Substitutions in a minibinder directed at an LmbE family deacetylase

A loop histidine, just beyond a helix, marked the site examined on the target, an LmbE family N-acetylglucosaminyl deacetylase. The site also included a basic N-terminal helix and a leucine-rich stretch. All structures were modeled, and every outcome was a prediction drawn from those models rather than a measurement.

Target sequence: MSSRRNFVKTTAAGLGLLTLPGILSADPRNPLEKKKIVCVGAHPDDPESGCGGTLAKLANAGHEVTIIYLTTGEAGIPGTGHDEAARIRKQEAINACKILNAKPVFAGQIDGDTFVSNETLKHVQDLIAAERPHLVFTHWPIDSHKDHQCASLLTIQTWVRSDNKFPLYFFEVCVGEQTMGFKPTDFIDITDTQEQKRKSVYCHTSQDPPGIYGCGHASMEEFRGRELGVKAAEGFVRMTGKGMGGFSA

Starting binder, 90 residues: RRRRYSRAARREVLRAFLALWRMFKREFGLGDDVDEDEREEAFEEFRDALLDQIRENLYARLLGDADAADEAFDRMREFLDDVFDEVRRF

Predicted structure:
Amino acid sequence: MSSRRNFVKTTAAGLGLLTLPGILSADPRNPLEKKKIVCVGAHPDDPESGCGGTLAKLANAGHEVTIIYLTTGEAGIPGTGHDEAARIRKQEAINACKILNAKPVFAGQIDGDTFVSNETLKHVQDLIAAERPHLVFTHWPIDSHKDHQCASLLTIQTWVRSDNKFPLYFFEVCVGEQTMGFKPTDFIDITDTQEQKRKSVYCHTSQDPPGIYGCGHASMEEFRGRELGVKAAEGFVRMTGKGMGGFSA
Amino acid sequence: RRRRYSRAARREVLRAFLALWRMFKREFGLGDDVDEDEREEAFEEFRDALLDQIRENLYARLLGDADAADEAFDRMREFLDDVFDEVRRF
Repeated sequence: MSSRRNFVKTTAAGLGLLTLPGILSADPRNPLEKKKIVCVGAHPDDPESGCGGTLAKLANAGHEVTIIYLTTGEAGIPGTGHDEAARIRKQEAINACKILNAKPVFAGQIDGDTFVSNETLKHVQDLIAAERPHLVFTHWPIDSHKDHQCASLLTIQTWVRSDNKFPLYFFEVCVGEQTMGFKPTDFIDITDTQEQKRKSVYCHTSQDPPGIYGCGHASMEEFRGRELGVKAAEGFVRMTGKGMGGFSA
Repeated sequence: RRRRYSRAARREVLRAFLALWRMFKREFGLGDDVDEDEREEAFEEFRDALLDQIRENLYARLLGDADAADEAFDRMREFLDDVFDEVRRF
């Protein structure tokens, strides 16, 4: 993609041009209906790092985006008590969601001690169902972190129980350290929302944003971008099942 | 006769497109001393890139329903072309 084309894409997003009423207005014969998008992640920063560019793109297109955090990440600030860390990381997630134009929801599981049971599945299922989603994202399940696996499994089982009623896509995080064996089936150009994503990740000041974004996710966005022929992209694996519709951008 | 877009909506889109075009010209050194053919070629690149971005936004808004997105884009196209014709003068 030429530098001129990339400039137009990123600057149009930054000016809010794509959300102007004249651009968002629907033809009466084919109205642009607001859709519901849900992303399920384990900790504050996981959804932003894994698919924040895509979530921002969908929100900028006029859709309602809800991010469900399984935990508040309260074990993730060394030297800080879990109650205080929970307050800090919850606020960081709220701030990040403001950048992405998304609504945060917290499922209340304990960081580092998440689990799947009939009760926890029912709870996550109810949180997802309350949104009536048209599209759902969660962690790729082959991951080194138990809580990522747990968020993934709870979301997969919700999908199974819905009789595959919504498209389900998996995102990658902390490439080279956590997500393993990830071979994307779908790519979303995030050139126009990459900076919005970066800002959302940087809201997680307790988590060393230069370390998690600058050393890992930024380079992966470039790698996925080269696969798609654009400046930056996010990769996804689509969950397959009978009766599923597709998503593409 | 009757327009699809209000005068206020048109003015708002025009102001945004002009702002972006002015930023684009500044970024790429397209001042008044550039020959007319070069300026026109750059404007066509600007227009095509922005049209592509609007189309991509429609795909995202319609969750990948390509037929619906193409129809919506086609209905917008006359309005967008009119706005671009005005922006081209600057």

The first mutant changed A to Y at position 60, in helix 2 of a starting binder that had no reliable placement on the target. Introducing this substitution greatly increased predicted affinity, and the mutant became the current lead. Y60 rested against target K57 and I188, and its backbone hydrogen-bonded to target H63. The ring probably covered nonpolar surface beyond the reach of alanine.

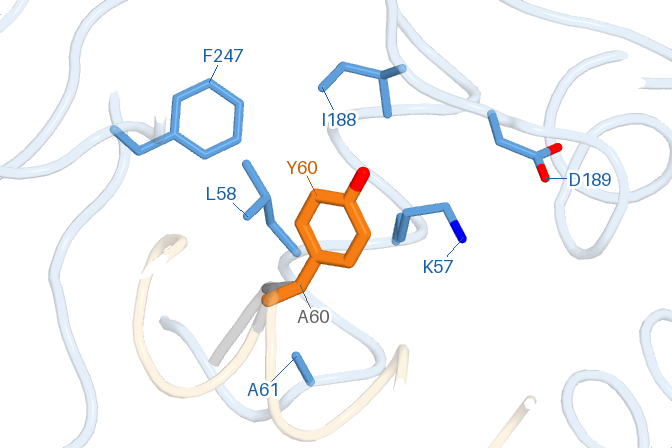
A to Y at position 60 near target K57 and I188, with the old side chain gray, the new one orange and target residues blue. In every panel, a dashed line is a polar contact in that particular model; some don't hold up in repeat predictions, and the text doesn't count them.

The next mutant combined V to F at position 13, Q to S at 53, Y to A at 60 and L to F at 63. On the target, V13 had touched G22 and I23, Q53 had met K9, L18 and D192, and L63 had lain against K35 and H63. Carrying these, the binder was severely impaired in predicted binding. No dependable complex emerged, plausibly because Y60 was lost, although the other substitutions may have contributed.

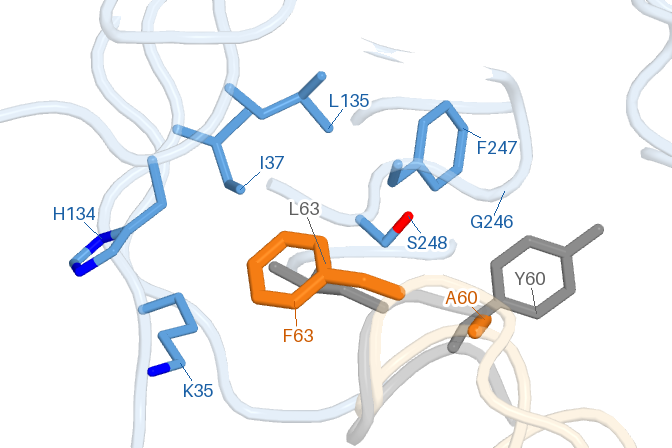
L to F at 63 and Y to A at 60, overlaid on the earlier pose near target K35, I37 and H134.

A to F at position 16, A to W at 49, Y to L at 60 and L to I at 63 came together. A16 had contacted target L17, and A49 target R5 and V8. Relative to the current lead, this made a far poorer predicted binder. Its placement was uncertain, and no single substitution could be blamed.

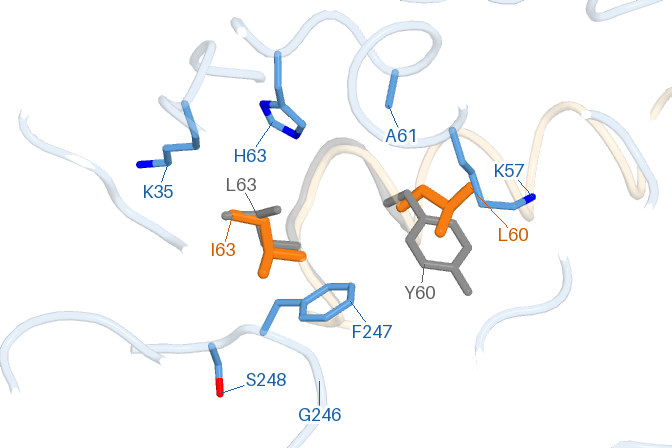
L to I at 63 and Y to L at 60, overlaid on the earlier pose near target K35, K57 and H63.

N to F at position 57 replaced a helix 2 residue that touched target L18 and A61 and hydrogen-bonded to the L18 backbone. Introducing it sharply decreased predicted affinity. The model found no convincing arrangement, perhaps because this version of the binder could not accommodate the ring.

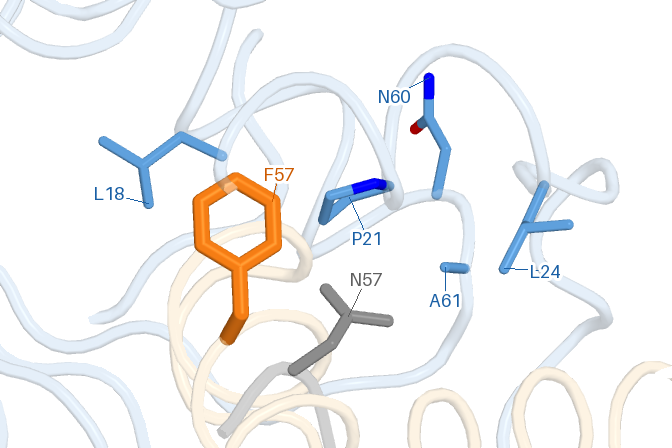
N to F at position 57 near target L18, L24 and A61.

N to D at position 57 exchanged the same amide for a similarly sized acid. Carrying it, the binder was essentially unchanged in modeled binding, and asparagine was kept. D57 still touched target L18 without the hydrogen bond, while binder E12 gained one to the backbone of target G22. The original bond therefore seemed dispensable.

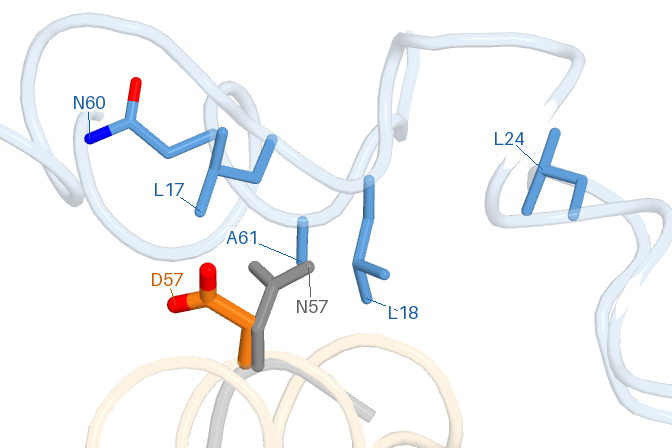
N to D at position 57 near target L17, L18 and A61.

Another mutant joined E to R at position 12, which had grazed target L20 and P21, with N to V at 57, Y to L at 60 and L to I at 63. The set made a much poorer predicted binder than the current lead. It lacked a credible docking position, possibly because three neighboring contact residues changed at once.

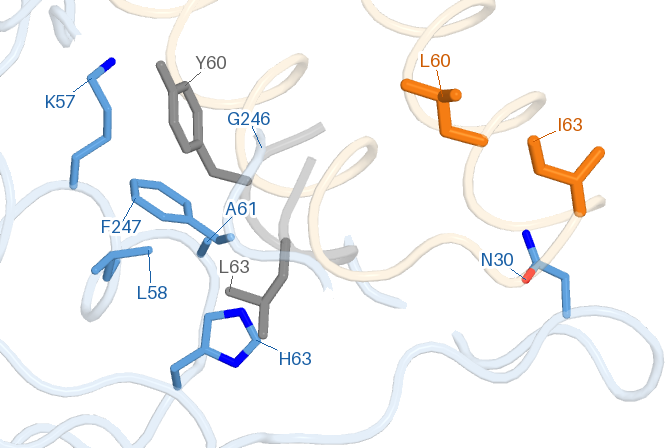
L to I at 63 and Y to L at 60, overlaid on the earlier pose near target K57, L58 and H63.

N to Y at position 57 again altered the residue facing target L18 and A61. Introducing tyrosine greatly decreased computed affinity. No reliable complex formed, suggesting, as with phenylalanine, that a ring fitted poorly in this background.

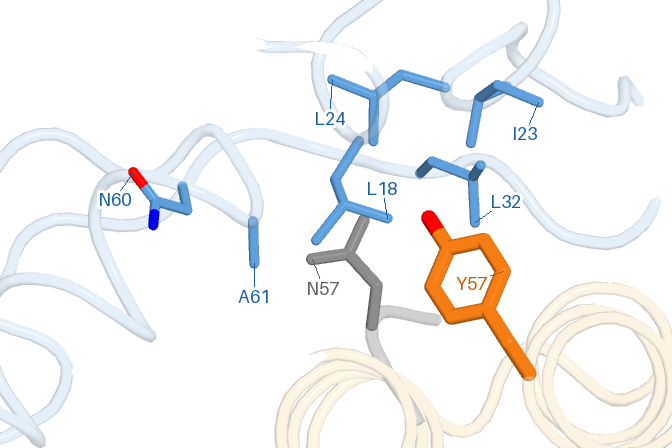
N to Y at position 57, overlaid on the earlier pose near target L18, L24 and A61.

R to H at position 3 affected a loop residue without lasting target contact. Carrying it, the binder was about unchanged in predicted binding, and the current lead stood. Histidine made no steady contact either, which likely explained the tolerance.

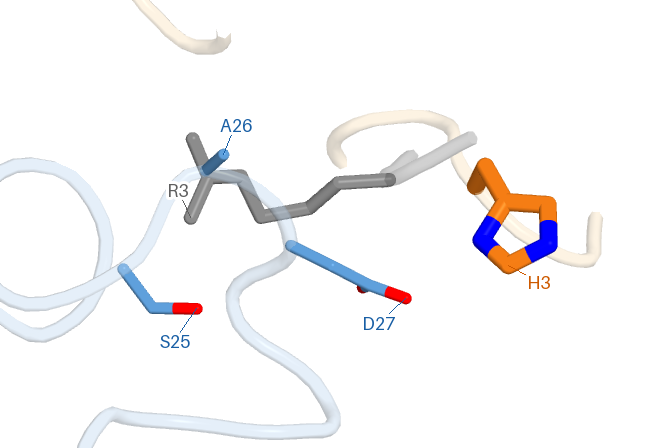
R to H at position 3 near target S25, A26 and D27.

A to Q at position 42, A to M at 49, L to K at 58 and L to M at 62 were combined. On the target, A42 had brushed R4, A49 had met R5 and V8, L58 had skimmed I23 and L32, and L62 had touched L32. Together they made a far poorer predicted binder, with no settled placement. Lysine may have been unfavorable near nonpolar residues, but its effect was not isolated.

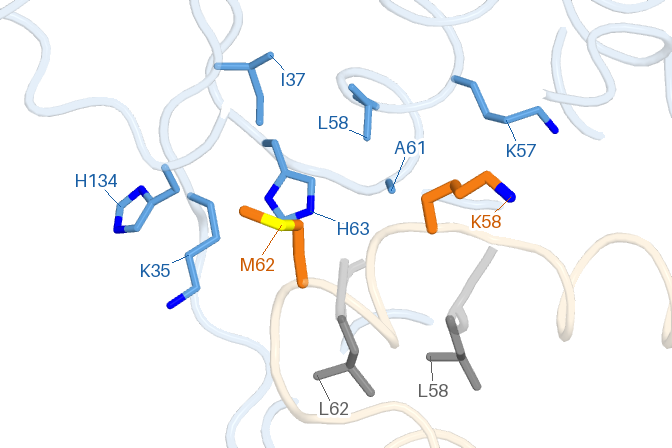
L to M at 62 and L to K at 58, overlaid on the earlier pose near target K35, L58 and H63.

R to E at position 61 reversed the charge of a residue that lay against target L24 and K34 and hydrogen-bonded to the backbones of target L32, A61 and G62. Introducing it sharply decreased predicted affinity and left no trustworthy complex. Glutamate cannot donate hydrogen bonds to backbone carbonyls as arginine does, a likely reason for the loss.

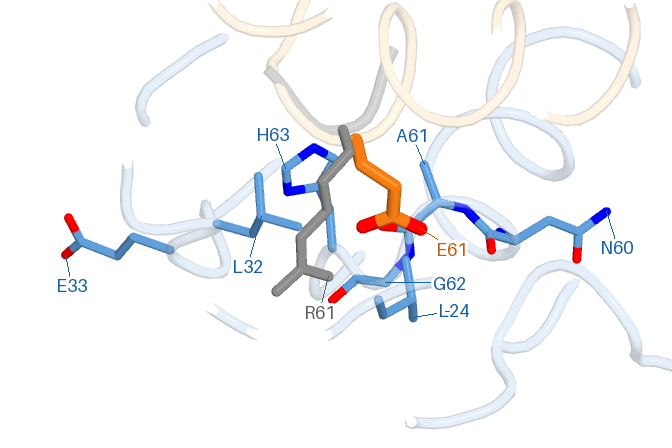
R to E at position 61, overlaid on the earlier pose near target L32, A61 and G62.

A to Y at position 49 enlarged the helix 2 residue beside target R5 and V8. Carrying it, the binder was roughly unchanged in modeled binding, and alanine stayed. Y49 kept both contacts and reached target R4, so there appeared to be room for a ring but little reward.

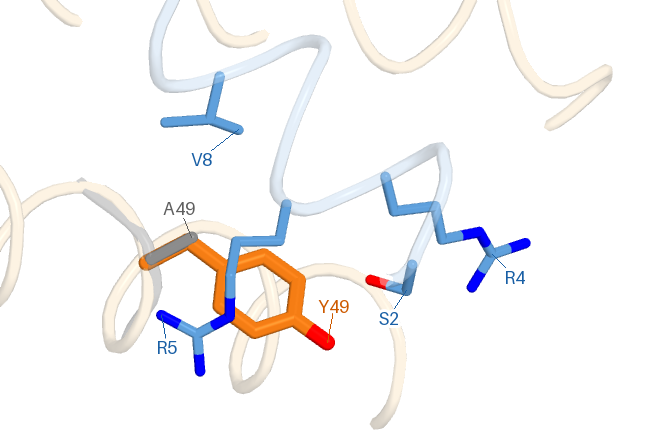
A to Y at position 49 near target R4, R5 and V8.

I to L at position 54 reshaped a side chain resting on target I23. This made a predicted binder about equivalent to the current lead, and it was not adopted. L54 touched target L18 as well as I23, and either isomer apparently suited this nonpolar patch.

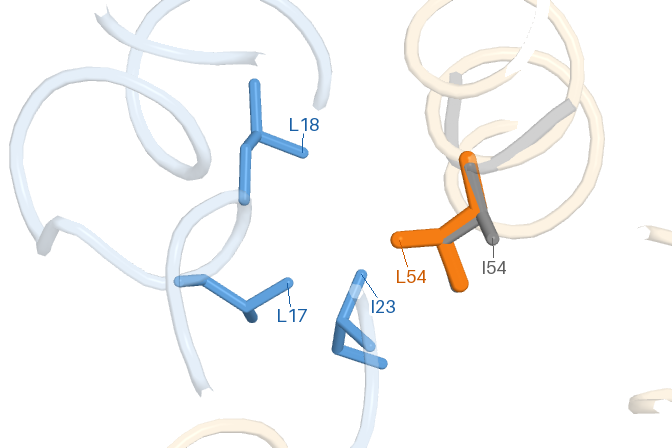
I to L at position 54 near target L17, L18 and I23.

Y to Q at position 60 accompanied three helix 3 substitutions: A to S at 68, R to L at 75 and F to I at 79. F79 had grazed target G22, while A68 and R75 had no steady partner. Introducing all four greatly decreased predicted affinity. The binder could not be placed reliably, consistent with losing the ring against target K57 and I188, though not proof of that cause.

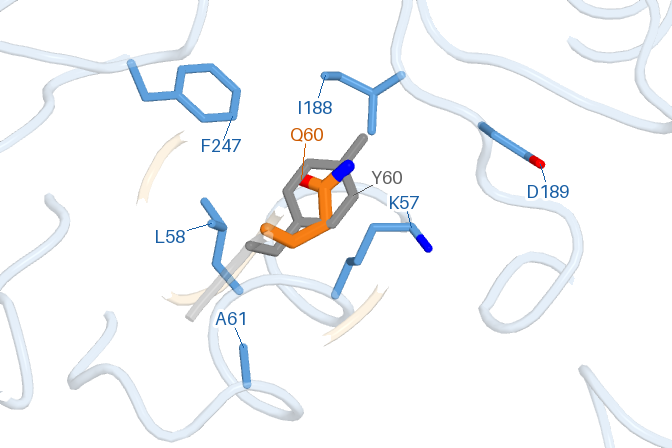
Y to Q at position 60, overlaid on the earlier pose near target K57 and I188.

Y to L at position 5 removed a loop ring that lay on target G22. Carrying it, the binder was impaired in predicted binding. L5 touched target S25 instead, and binder M76 met target A26. A flat ring probably covered the exposed glycine backbone better than a branched chain did.

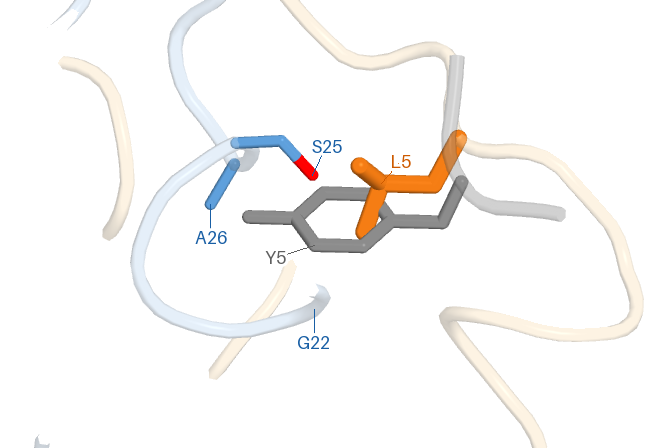
Y to L at position 5 near target G22, S25 and A26.

L to F at position 62 changed a loop residue in contact with target L32. This made a better predicted binder, which became the current lead. F62 had no steady target contact, binder Y60 gained target L58, and binder R61 lost its packing against target L24 and G62. These contacts did not readily explain the gain.

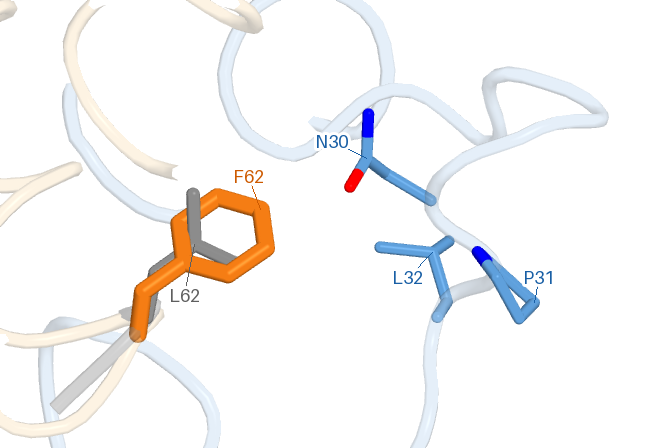
L to F at position 62 near target N30, P31 and L32.

R to E at position 26 reversed a helix 1 charge with no regular target partner. Introducing it left computed affinity about unchanged, and arginine was retained. E26 likewise stayed clear of the target, presumably making its charge unimportant.

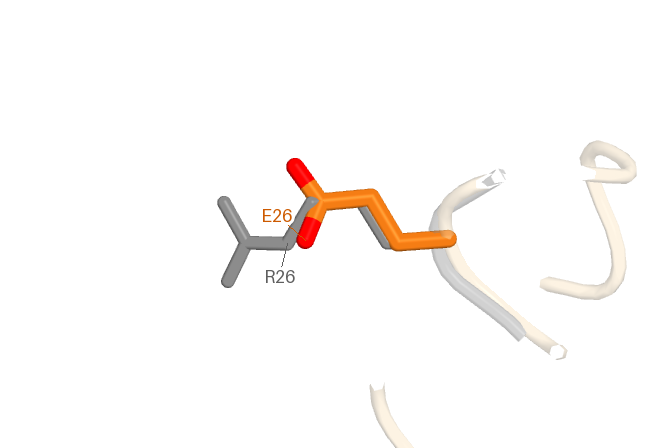
R to E at position 26, with no target residue near enough to draw.

A to E at position 9, N to F at 57, Y to R at 59 and M to Q at 76 were made together. N57 had engaged target L18 and A61, M76 had brushed target I23, and A9 and Y59 had lacked steady contacts. Carrying these, the binder was improved in predicted binding and became the current lead.

F57 nestled against target L18, L24 and A61, and Q76 hydrogen-bonded to the backbone of target I23. E9 only grazed target P21 and S25, and R59 found no steady partner. Binder R3 gained a hydrogen bond to target S25, while binder E56 lost its salt bridge to target K9. Since F57 alone had been strongly disfavored, its companions or the inherited F62 may have helped it fit, but no single substitution could be credited.

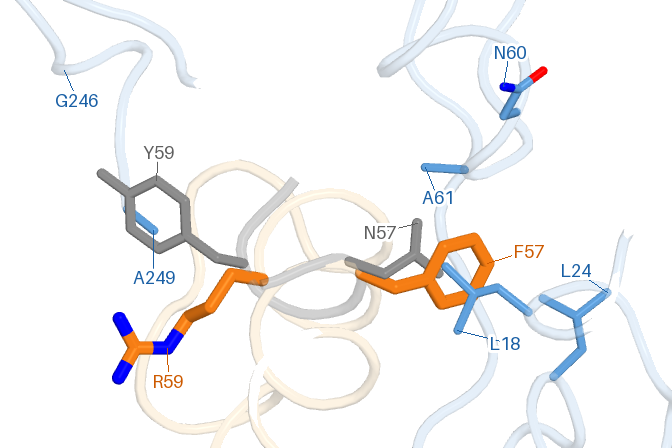
N to F at 57 and Y to R at 59 near target L18, L24 and A61.

R to N at position 75 replaced a helix 3 residue that by then formed a salt bridge with target D27, close to the like charge of target R29. This made a predicted binder about equivalent to the current lead, so arginine remained. N75 had no lasting contact, and the lost attraction and relieved repulsion may have canceled.

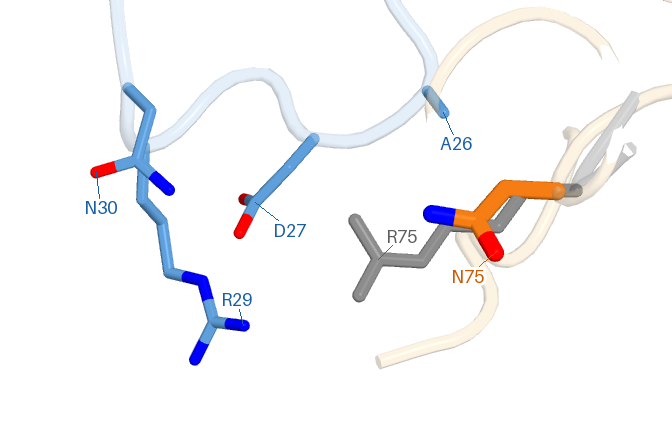
R to N at position 75 near target D27 and R29.

The best design overall carried E9, F57, R59, Y60, F62 and Q76, and was predicted to bind far better than the start, with a confidently modeled interface.

Final sequence: RRRRYSRAERREVLRAFLALWRMFKREFGLGDDVDEDEREEAFEEFRDALLDQIREFLRYRFLGDADAADEAFDRQREFLDDVFDEVRRF

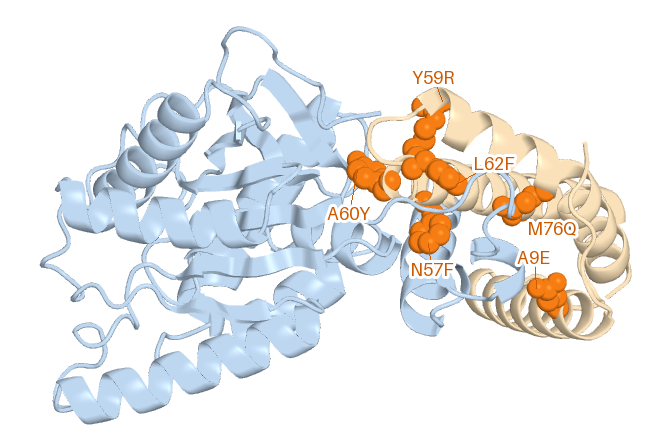
The final complex, with the target pale blue, the binder pale orange and side chains differing from the start as orange spheres.

The predictions most clearly favored tyrosine at binder position 60, against target K57 and I188, and arginine at 61, donating hydrogen bonds to the target backbone. They also preferred aromatic rings to leucine at 5 and 62. In the final model, binder F17, L20, M23, F24 and F28 covered the target's nonpolar surface around F7, V8 and L17, while binder E45, D52 and E56 paired with target R4, R5 and K57, although none of these positions was varied.

Positions 3, 26, 49, 54 and 75 tolerated the single substitutions tried. Position 57 accepted asparagine or aspartate, whereas phenylalanine was favored only alongside other changes, including glutamine at 76. The predictions argued against an acid at 61, against every combination that gave up Y60, and against placing a ring at 57 without regard to the rest of the binder.